The target is a glutathione peroxidase from Agaricomycetes, possibly a single domain of it: MSAKDLVEKAIGGHQIAIFSKSYCPYCKRAKQLLKDNYPDATSVIYELDEMGEGSDIQAYLLQKTGQRTVPNVFIGQEHIGGCDDTVKAHSTKAIAPLLK

The starting nanobody, numbered sequentially rather than by an antibody scheme: QVQLVESGGGLVQAGGSLRLSCAASGITSSFNLLGWYRQAPGKERELVAGIFVADGETYYADSVKGRFTISRDNAKNTVYLQMNSLKPEDTAVYYCAAIKKKLGTKHYWGQGTQVTVSS

Structure prediction before any mutation:
């Protein structure tokens, strides 16, 4: 399965898709925020540092979104961005409409 | 408003060089990436090189590292792609692109410029 296929399947098959690194504090913060506030949303988390395909996935995400960094968050198939973007989307009540 | 207009494409022999230019107006600090994508016949569009708007750092696809150089002249609102040591595999339509961070991310594309590398 190519990095593209893996990324697009994750985004298309779940309300929340998070591309993460297990040791990253911003990733932990974003994951915790979404778990605490949207616990019923279907989600998938890919820890890129624990995957052989991790660098290929990150390159594809850059091509897709312009974002090189983790966390890289998608909600309702829309690119949200990183940790700060996720916090802002939550605080402005932009996330709940995407989960319908 | 964003406008992206490419120029500099053409036919070149393998081992040769070309310099692509993109007149890129309307690019603000809300943009993530300004760069070049390419699409070969029968293949999907791929990111070749980019400049991250926030800090000016660059990205290159592995297939072009050491051969291509992206640069930006902010005074002229122009992005350049210097392509050296060209190979037939570099044959593609090259697109100037800008990616704006907005909820849902938005891509802006130029019309493309053809680069053909003959053996």
């Amino acid at each position: 399965m190519s990095a593209k296929d893996l990324v697009e399947k994750a985004i298309g098959g779940h309300q929340i898709a998070i591309f993460s690194k297990s040791y990253c504090p911003y990733c932990k913060r974003a994951k915790q925020l979404l778990k605490d506030n949207y616990p019923d949303a279907t989600s998938v988390i890919y820890e890129l540092d624990e995957m052989g395909e991790g660098s290929d996935i990150q390159a594809y995400l850059l091509q897709k979104t312009g974002q090189r960094t983790v966390p890289n968050v998608f909600i309702g198939q829309e690119h949200i961005g990183g940790c700060d973007d996720t916090v802002k989307a939550h605080s402005t009540k932009a996330i709940a409409p995407l989960l319908k | 408003q964003v406008q992206l207009v490419e120029s500099g494409g053409g036919l070149v022999q393998a081992g040769g060089s070309l310099r692509l230019s993109c007149a890129a107006s309307g690019i603000t600090s809300s943009f993530n990436l300004l760069g070049w994508y390419r699409q070969a016949p029968g293949k999907e569009r791929e990111l070749v090189a980019g400049i991250f708007v926030a800090d000016g750092e660059t990205y290159y696809a592995d297939s072009v590292k050491g051969r291509f150089t992206i640069s930006r002249d902010n005074a002229k609102n122009t992005v350049y792609l210097q392509m050296n040591s060209l190979k037939p595999e570099d044959t593609a339509v090259y697109y100037c692109a800008a990616i704006k961070k907005k909820l849902g991310t938005k891509h802006y594309w130029g019309q493309g410029t053809q680069v053909t590398v003959s053996s």

All structures and effects described here come from a prediction model, and real binding may differ.

## Candidate 1

The F52G+Y59D+L103R+T105I variant's predicted affinity is lower than that of the template, the best design so far, which here remains the starting nanobody. In CDR2, Gly52 gives up the packing of Phe52 against target Leu62 and Arg68, although Asp59 gains a salt bridge to Arg68. In CDR3, Arg103 is as peripheral as the leucine was, and Ile105 lacks the hydroxyl that hydrogen-bonded to target His79. Binder Gly104 and His107 also lose hydrogen bonds, to target His79 and Lys64. Together, these losses probably outweigh the new charge pair.

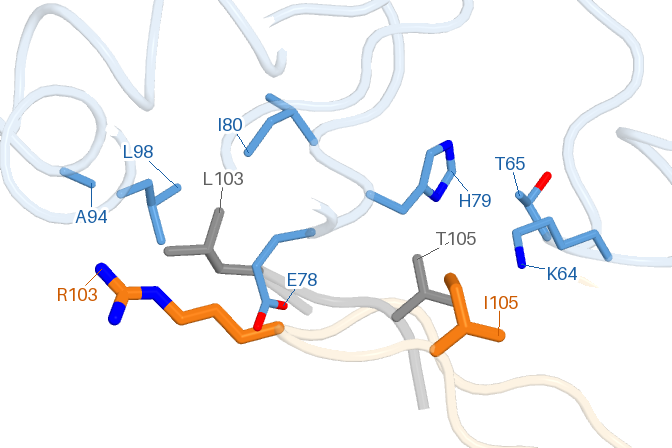
T105I and L103R near target Thr65, Glu78 and His79, with old side chains gray, new ones orange and target residues blue. These views use one predicted model apiece and draw its polar contacts as dashes; the text counts only contacts that most of the models share.

## Candidate 2

L33I+K101I is modelled as a far worse binder than the template, with no reliable docking position. In the template, CDR1 Leu33 rests on target Gly66, and CDR3 Lys101 forms a salt bridge with target Asp85. Isoleucine cannot supply that charge, and at position 33 it branches closer to the backbone. Either change could be responsible.

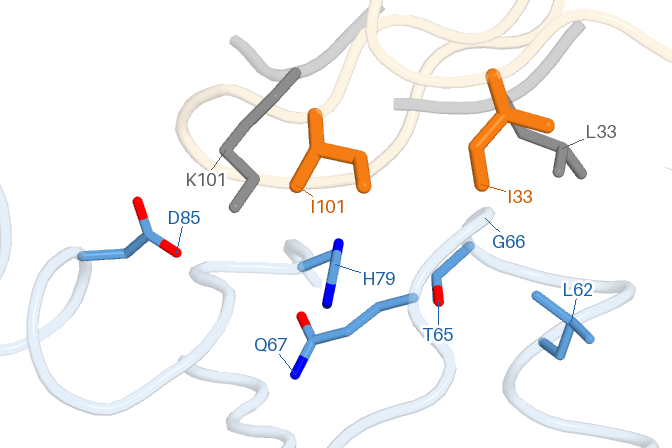
K101I and L33I overlaid on the template's pose, near target Gly66 and Asp85.

## Candidate 3

Predicted affinity following L33A+F52G+Y59H+L103M turns out much lower, and the complex cannot be placed with confidence. Binder Leu33, Phe52 and Tyr59 normally cover target Leu62, Gly66 and Arg68. Shrinking all three plausibly removes too much packing surface, whatever methionine offers at the edge of the site.

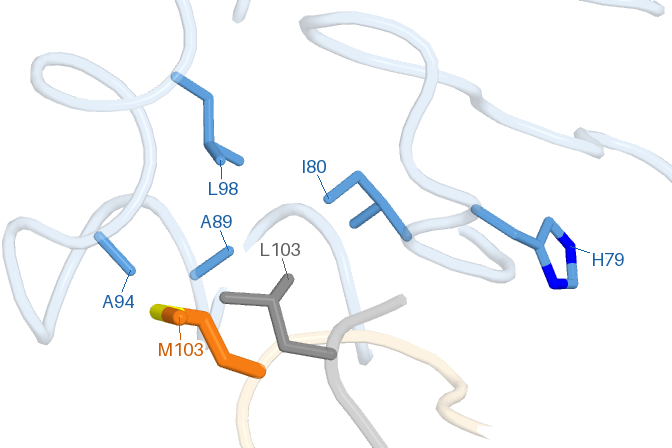
L103M near target His79, Ile80 and Leu98.

## Candidate 4

Compared with the template, F52Y+D55S+L103Y+T105I is expected to have far lower affinity. No dependable pose emerges. The replacements remove the charge that binder Asp55 pairs with target Arg68 and the hydroxyl that Thr105 offers target His79, while enlarging two other side chains. Their effects cannot be separated.

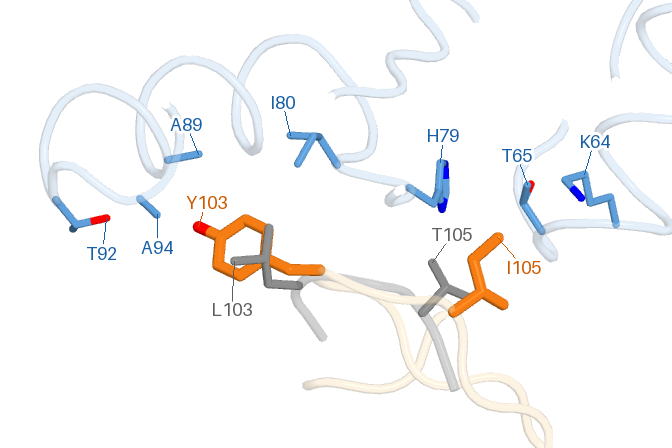
T105I and L103Y near target Thr65, His79 and Ile80.

## Candidate 5

T28D+K102G+L103I+T105V is predicted to bind about as well as the template, which is retained. Binder positions 28 and 102 make little or no contact before or after. Ile103 packs against target Ile80 and Leu98, which leucine only brushed, and the binder's Gly104 backbone gains a hydrogen bond to target Glu78. However, Val105 keeps only the packing on target His79, and binder Lys101 loses target Asp85. Gains and losses appear to cancel.

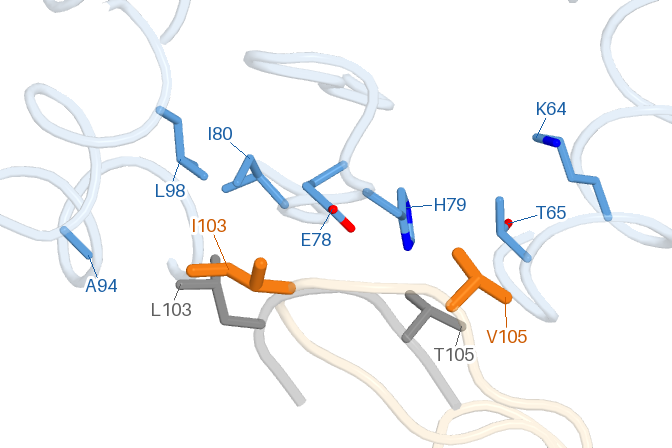
L103I and T105V near target His79, Ile80 and Leu98.

## Candidate 6

After Y59F, computed affinity falls sharply and the binding mode becomes uncertain. Binder Tyr59 packs on Leu62 in a target helix, and phenylalanine keeps the ring, dropping only the hydroxyl. That group has no evident target partner, so the contacts do not explain the loss.

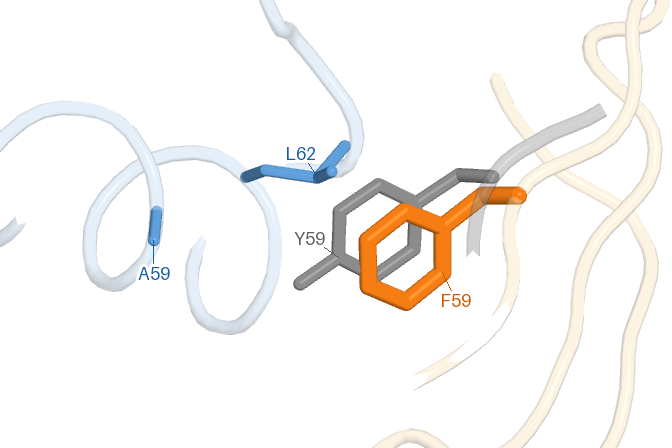
Y59F near target Ala59 and Leu62.

## Candidate 7

The I99F variant's modelled affinity is far below the template's, with no convincing pose. In CDR3, Ile99 lies against target Thr65 and Gly66, where a helix gives way to a loop. A rigid aromatic ring may be hard to accommodate with this template's surrounding residues.

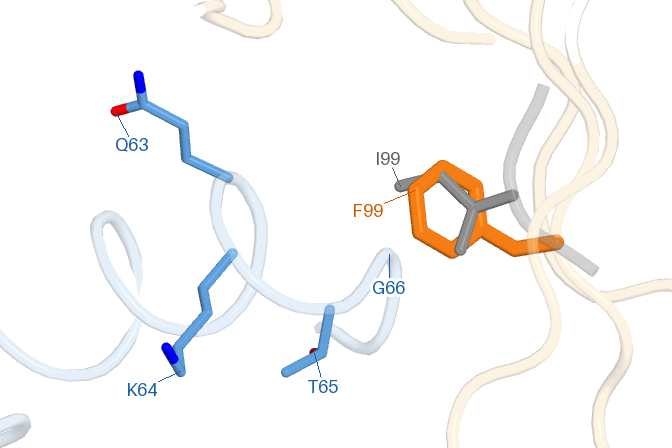
I99F near target Thr65 and Gly66.

## Candidate 8

I99L is predicted to be a much weaker binder than the template, and its placement is unresolved. Leucine matches isoleucine in size and hydrophobicity but branches one carbon farther out. In this template, packing on target Thr65 and Gly66 therefore seems sensitive to shape.

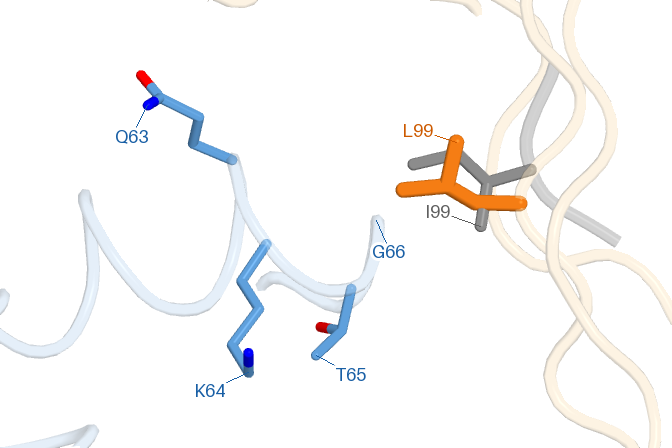
I99L near target Thr65 and Gly66.

## Candidate 9

Expected affinity following N32Y+D55N+E57K+G104R turns out far lower, without a trustworthy pose. Binder Asp55 and Glu57 both form salt bridges with target Arg68; neutralizing one and reversing the other could turn attraction into repulsion. Bulk also arrives at Asn32, against target Gly66, and at Gly104, whose backbone bonds to that of target His79.

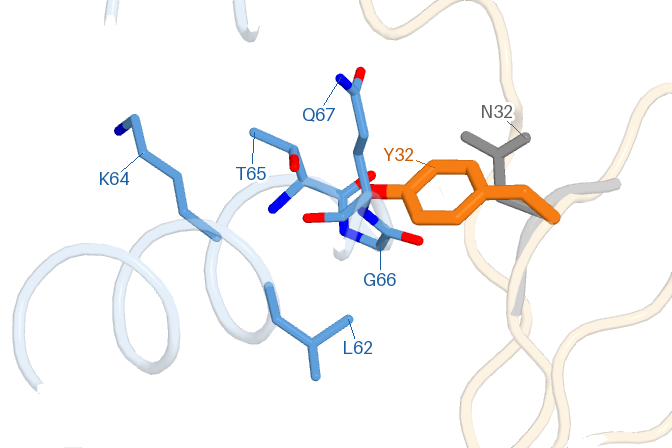
N32Y overlaid on the template's pose, near target Thr65, Gly66 and Gln67.

## Candidate 10

Relative to the template, E57Q+K101H+L103N+T105Y has much lower predicted affinity and no settled orientation. Glutamine removes a charge facing target Arg68, and histidine, short and mostly neutral, is a poor stand-in for lysine at target Asp85. Binder Tyr105 may also crowd target Thr65 and His79, while Asn103 makes a hydrophobic edge polar.

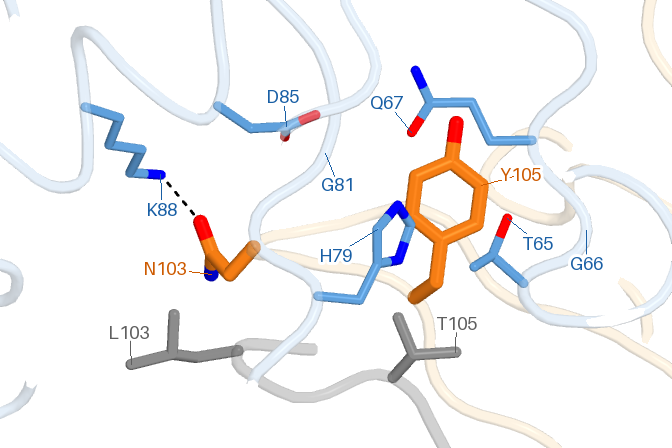
T105Y and L103N near target Thr65, His79 and Asp85.

## Candidate 11

L33T+E57Y is computed to bind far less well than the template, and no clear complex results. Threonine shortens the binder side chain resting on target Gly66, while tyrosine removes a salt bridge to target Arg68. Both are plausible costs.

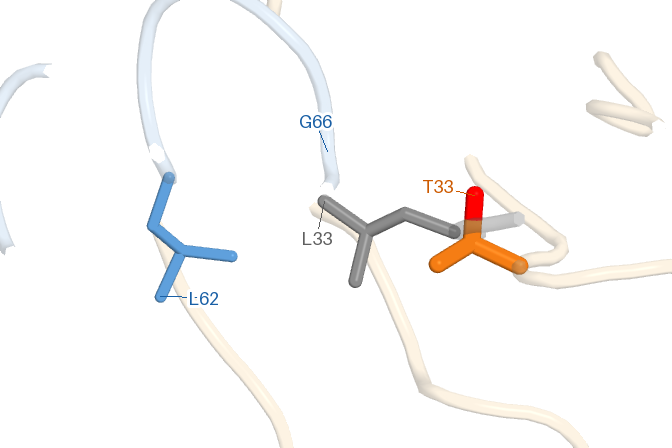
L33T near target Leu62 and Gly66.

## Candidate 12

With L33Y, predicted affinity drops steeply and the docking is unreliable. Target Gly66 has no side chain, so binder Leu33 lies directly against the loop's backbone. Tyrosine may be too long and inflexible for such a close approach.

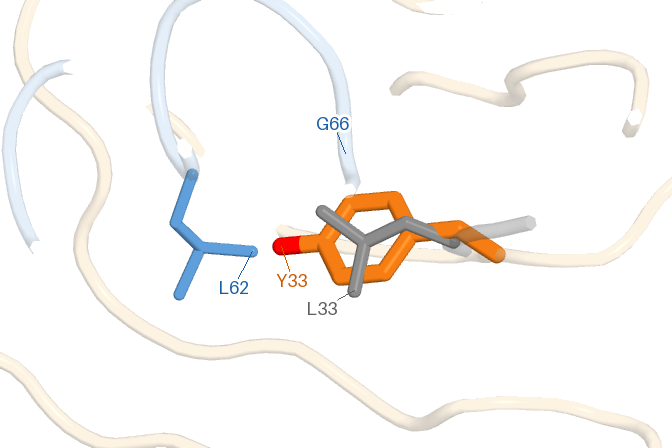
L33Y overlaid on the template's pose, near target Leu62 and Gly66.

## Candidate 13

The F52L+Y59I+I99W+L103Q variant's expected affinity is far lower than the template's, and its position is undetermined. Both CDR2 rings on target Leu62 become aliphatic, the largest side chain replaces Ile99 against target Thr65 and Gly66, and position 103 turns polar. So much reshaping leaves no single cause identifiable.

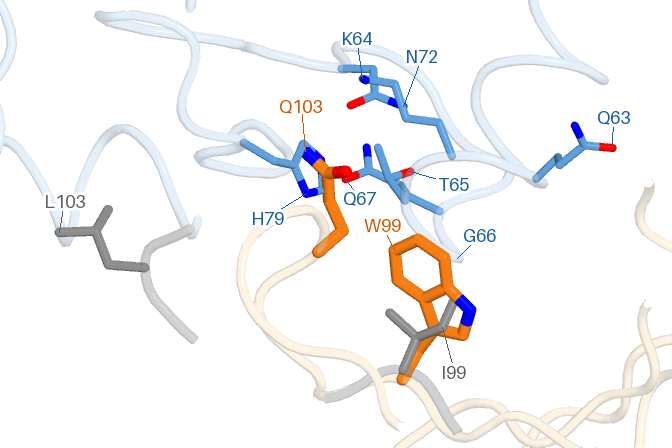
I99W and L103Q overlaid on the template's pose, near target Thr65, Gly66 and His79.

## Candidate 14

N32L+T105K is modelled as a much poorer binder than the template, lacking a credible pose. Leucine removes a polar amide beside target Gly66, where exposed backbone offers hydrogen-bond partners. Lysine puts a long, charged chain where compact Thr105 fits against target Thr65 and His79. Either mismatch might suffice.

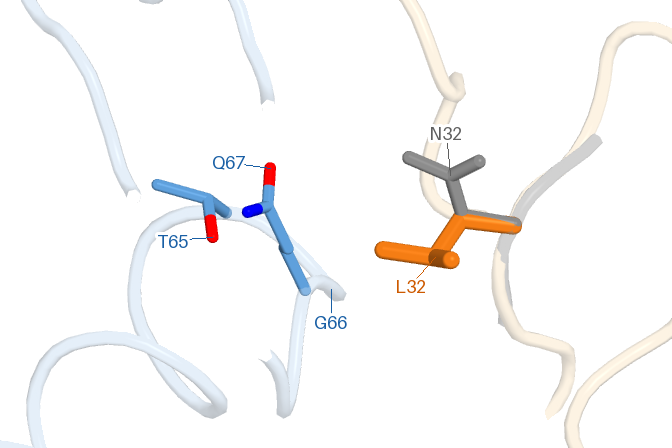
N32L overlaid on the template's pose, near target Thr65, Gly66 and Gln67.

## Candidate 15

Predicted affinity following L33T alone turns out far lower, again without a secure pose. Candidate 11 thus did not need E57Y to lose ground. Since both smaller threonine and larger tyrosine fare badly, leucine's reach and shape seem well matched to target Gly66.

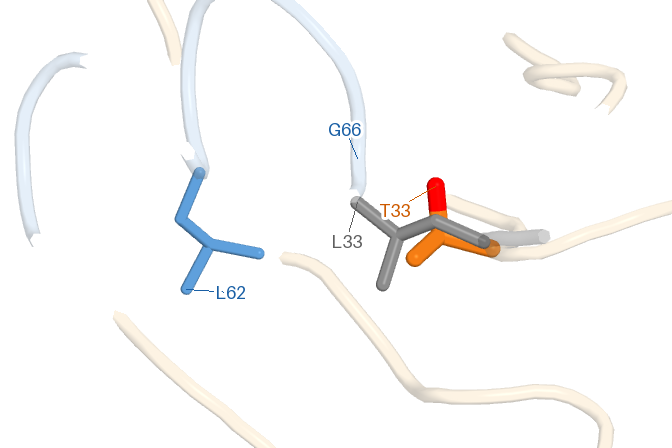
L33T beside target Leu62 and Gly66.

## Candidate 16

The F52I variant's predicted affinity is higher than the template's, and it becomes the new template. Where phenylalanine packed on target Leu62 and Arg68, isoleucine only grazes them and Gly66. The backbone of binder Thr58 gains a hydrogen bond to Arg68, while binder Asp55 loses its salt bridge to that residue and Thr105 its hydrogen bond to target His79.

A smaller side chain may let CDR2 settle differently against Arg68, though the contacts alone do not account for the gain. Shrinking is no guarantee: glycine and leucine here appear in poorer candidates, albeit with other replacements.

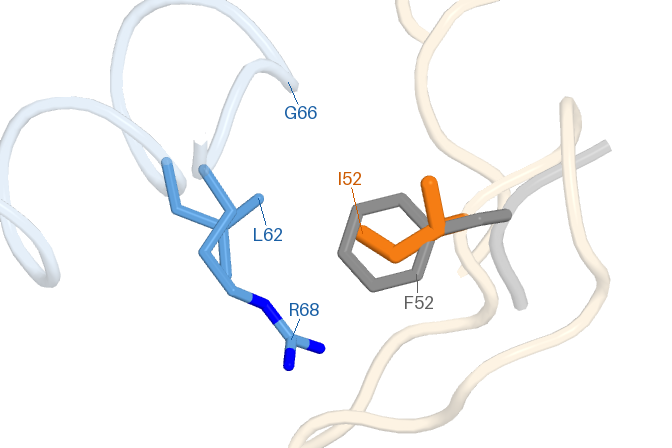
F52I near target Leu62, Gly66 and Arg68.

## Candidate 17

T58I+L103I is expected to be a better binder than the template, and both replacements are carried forward. Binder position 58 bonds to target Arg68 through its backbone, so isoleucine preserves that link. Ile103 turns a glancing contact into packing on Ile80 in a target strand, as in candidate 5. This hydrophobic match is the likelier source of the gain, although neither replacement is tested alone.

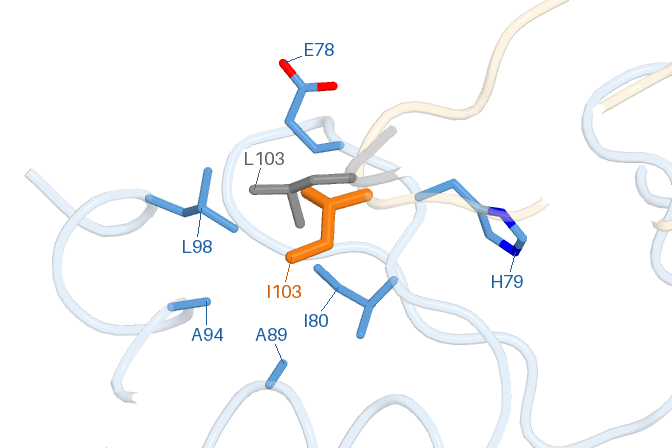
L103I near target His79, Ile80 and Leu98.

## Candidate 18

Computed affinity following E57I+I99N+G104A+T105S turns out much lower, with no well-defined complex, so the template stands. Binder Glu57 now only skims target Arg68, which points suspicion toward CDR3. There, asparagine and serine offer less nonpolar surface to target Thr65 and His79, and alanine may constrain the backbone where Gly104 bonds to His79.

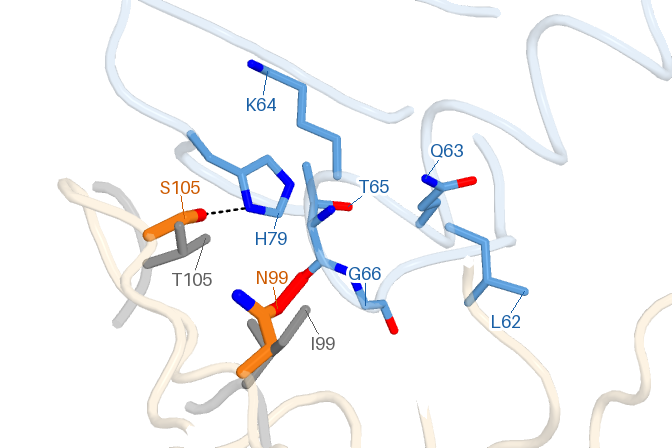
I99N and T105S near target Thr65, Gly66 and His79.

## Candidate 19

The I99F+K102M+T105V+H107Q variant's predicted affinity exceeds the template's, and all four replacements are kept. Phe99 maintains packing on target Thr65, and Val105 on Thr65 and His79; the threonine it replaces had already lost its hydrogen bond. Met102 remains peripheral, and Gln107 gives up histidine's bond to the backbone of target Lys64. The new contacts arise in CDR1, where Asn32 hydrogen-bonds to the backbone of target Gly66 and Leu33 reaches target Leu62.

The nanobody may be seating itself more snugly, but no single replacement can take the credit. I99F alone was strongly unfavorable in candidate 7, so its effect evidently depends on the rest of the binder.

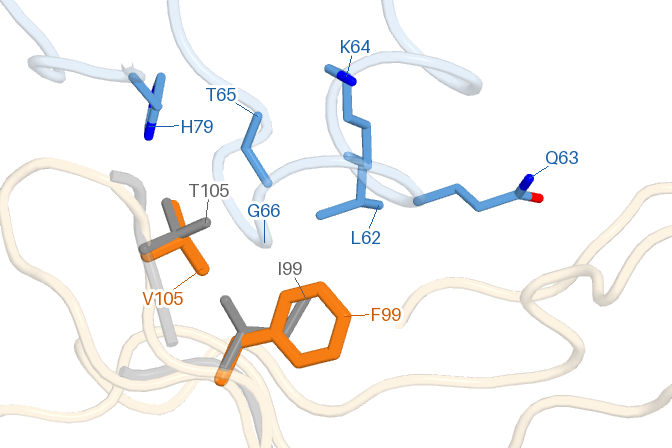
I99F and T105V near target Thr65, Gly66 and His79.

## What the predictions favor

The best design overall carries F52I+T58I+I99F+K102M+L103I+T105V+H107Q, and is predicted to bind far better than the starting nanobody, with a confidently modelled interface.

Its sequence is: QVQLVESGGGLVQAGGSLRLSCAASGITSSFNLLGWYRQAPGKERELVAGIIVADGEIYYADSVKGRFTISRDNAKNTVYLQMNSLKPEDTAVYYCAAFKKMIGVKQYWGQGTQVTVSS

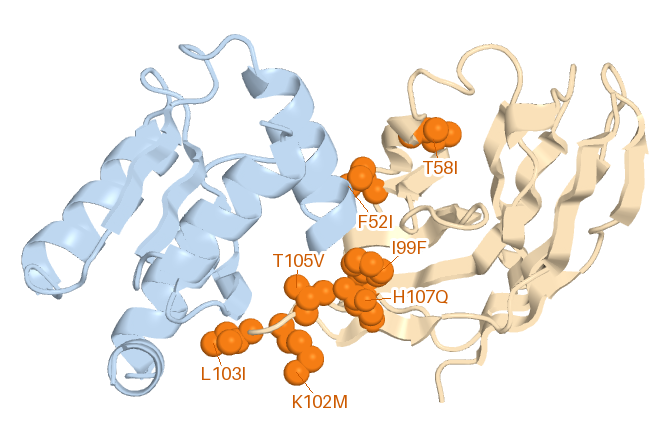
The final complex, with the target pale blue, the binder pale orange and side chains that differ from the start as orange spheres.

The predictions favor close coverage of the target's helix end and loop, from Leu62 to Gly66. The binder supplies leucine at 33, tyrosine at 59 and a hydrophobic residue at 99, isoleucine or phenylalanine according to context. Asn32 bonds to the exposed target backbone, while framework Tyr37 and Leu47, never varied, hold target Gln63.

Along the target's strand, the preferred arrangement is Gly104 for backbone pairing with His79, compact valine or threonine at 105, and isoleucine at 103 against Ile80. Complementary charges surround this core: binder Glu57 with target Arg68, Lys101 with Asp85, and Glu44 with Lys4. Near Arg68, isoleucine is favored over phenylalanine at binder position 52, and the backbone of 58 adds a hydrogen bond.

The changes to avoid are replacing binder Leu33 or Tyr59, even conservatively, removing the charges at 57 and 101, and putting long or bulky side chains at 104 and 105. The last two cautions rest on combined replacements and are less certain.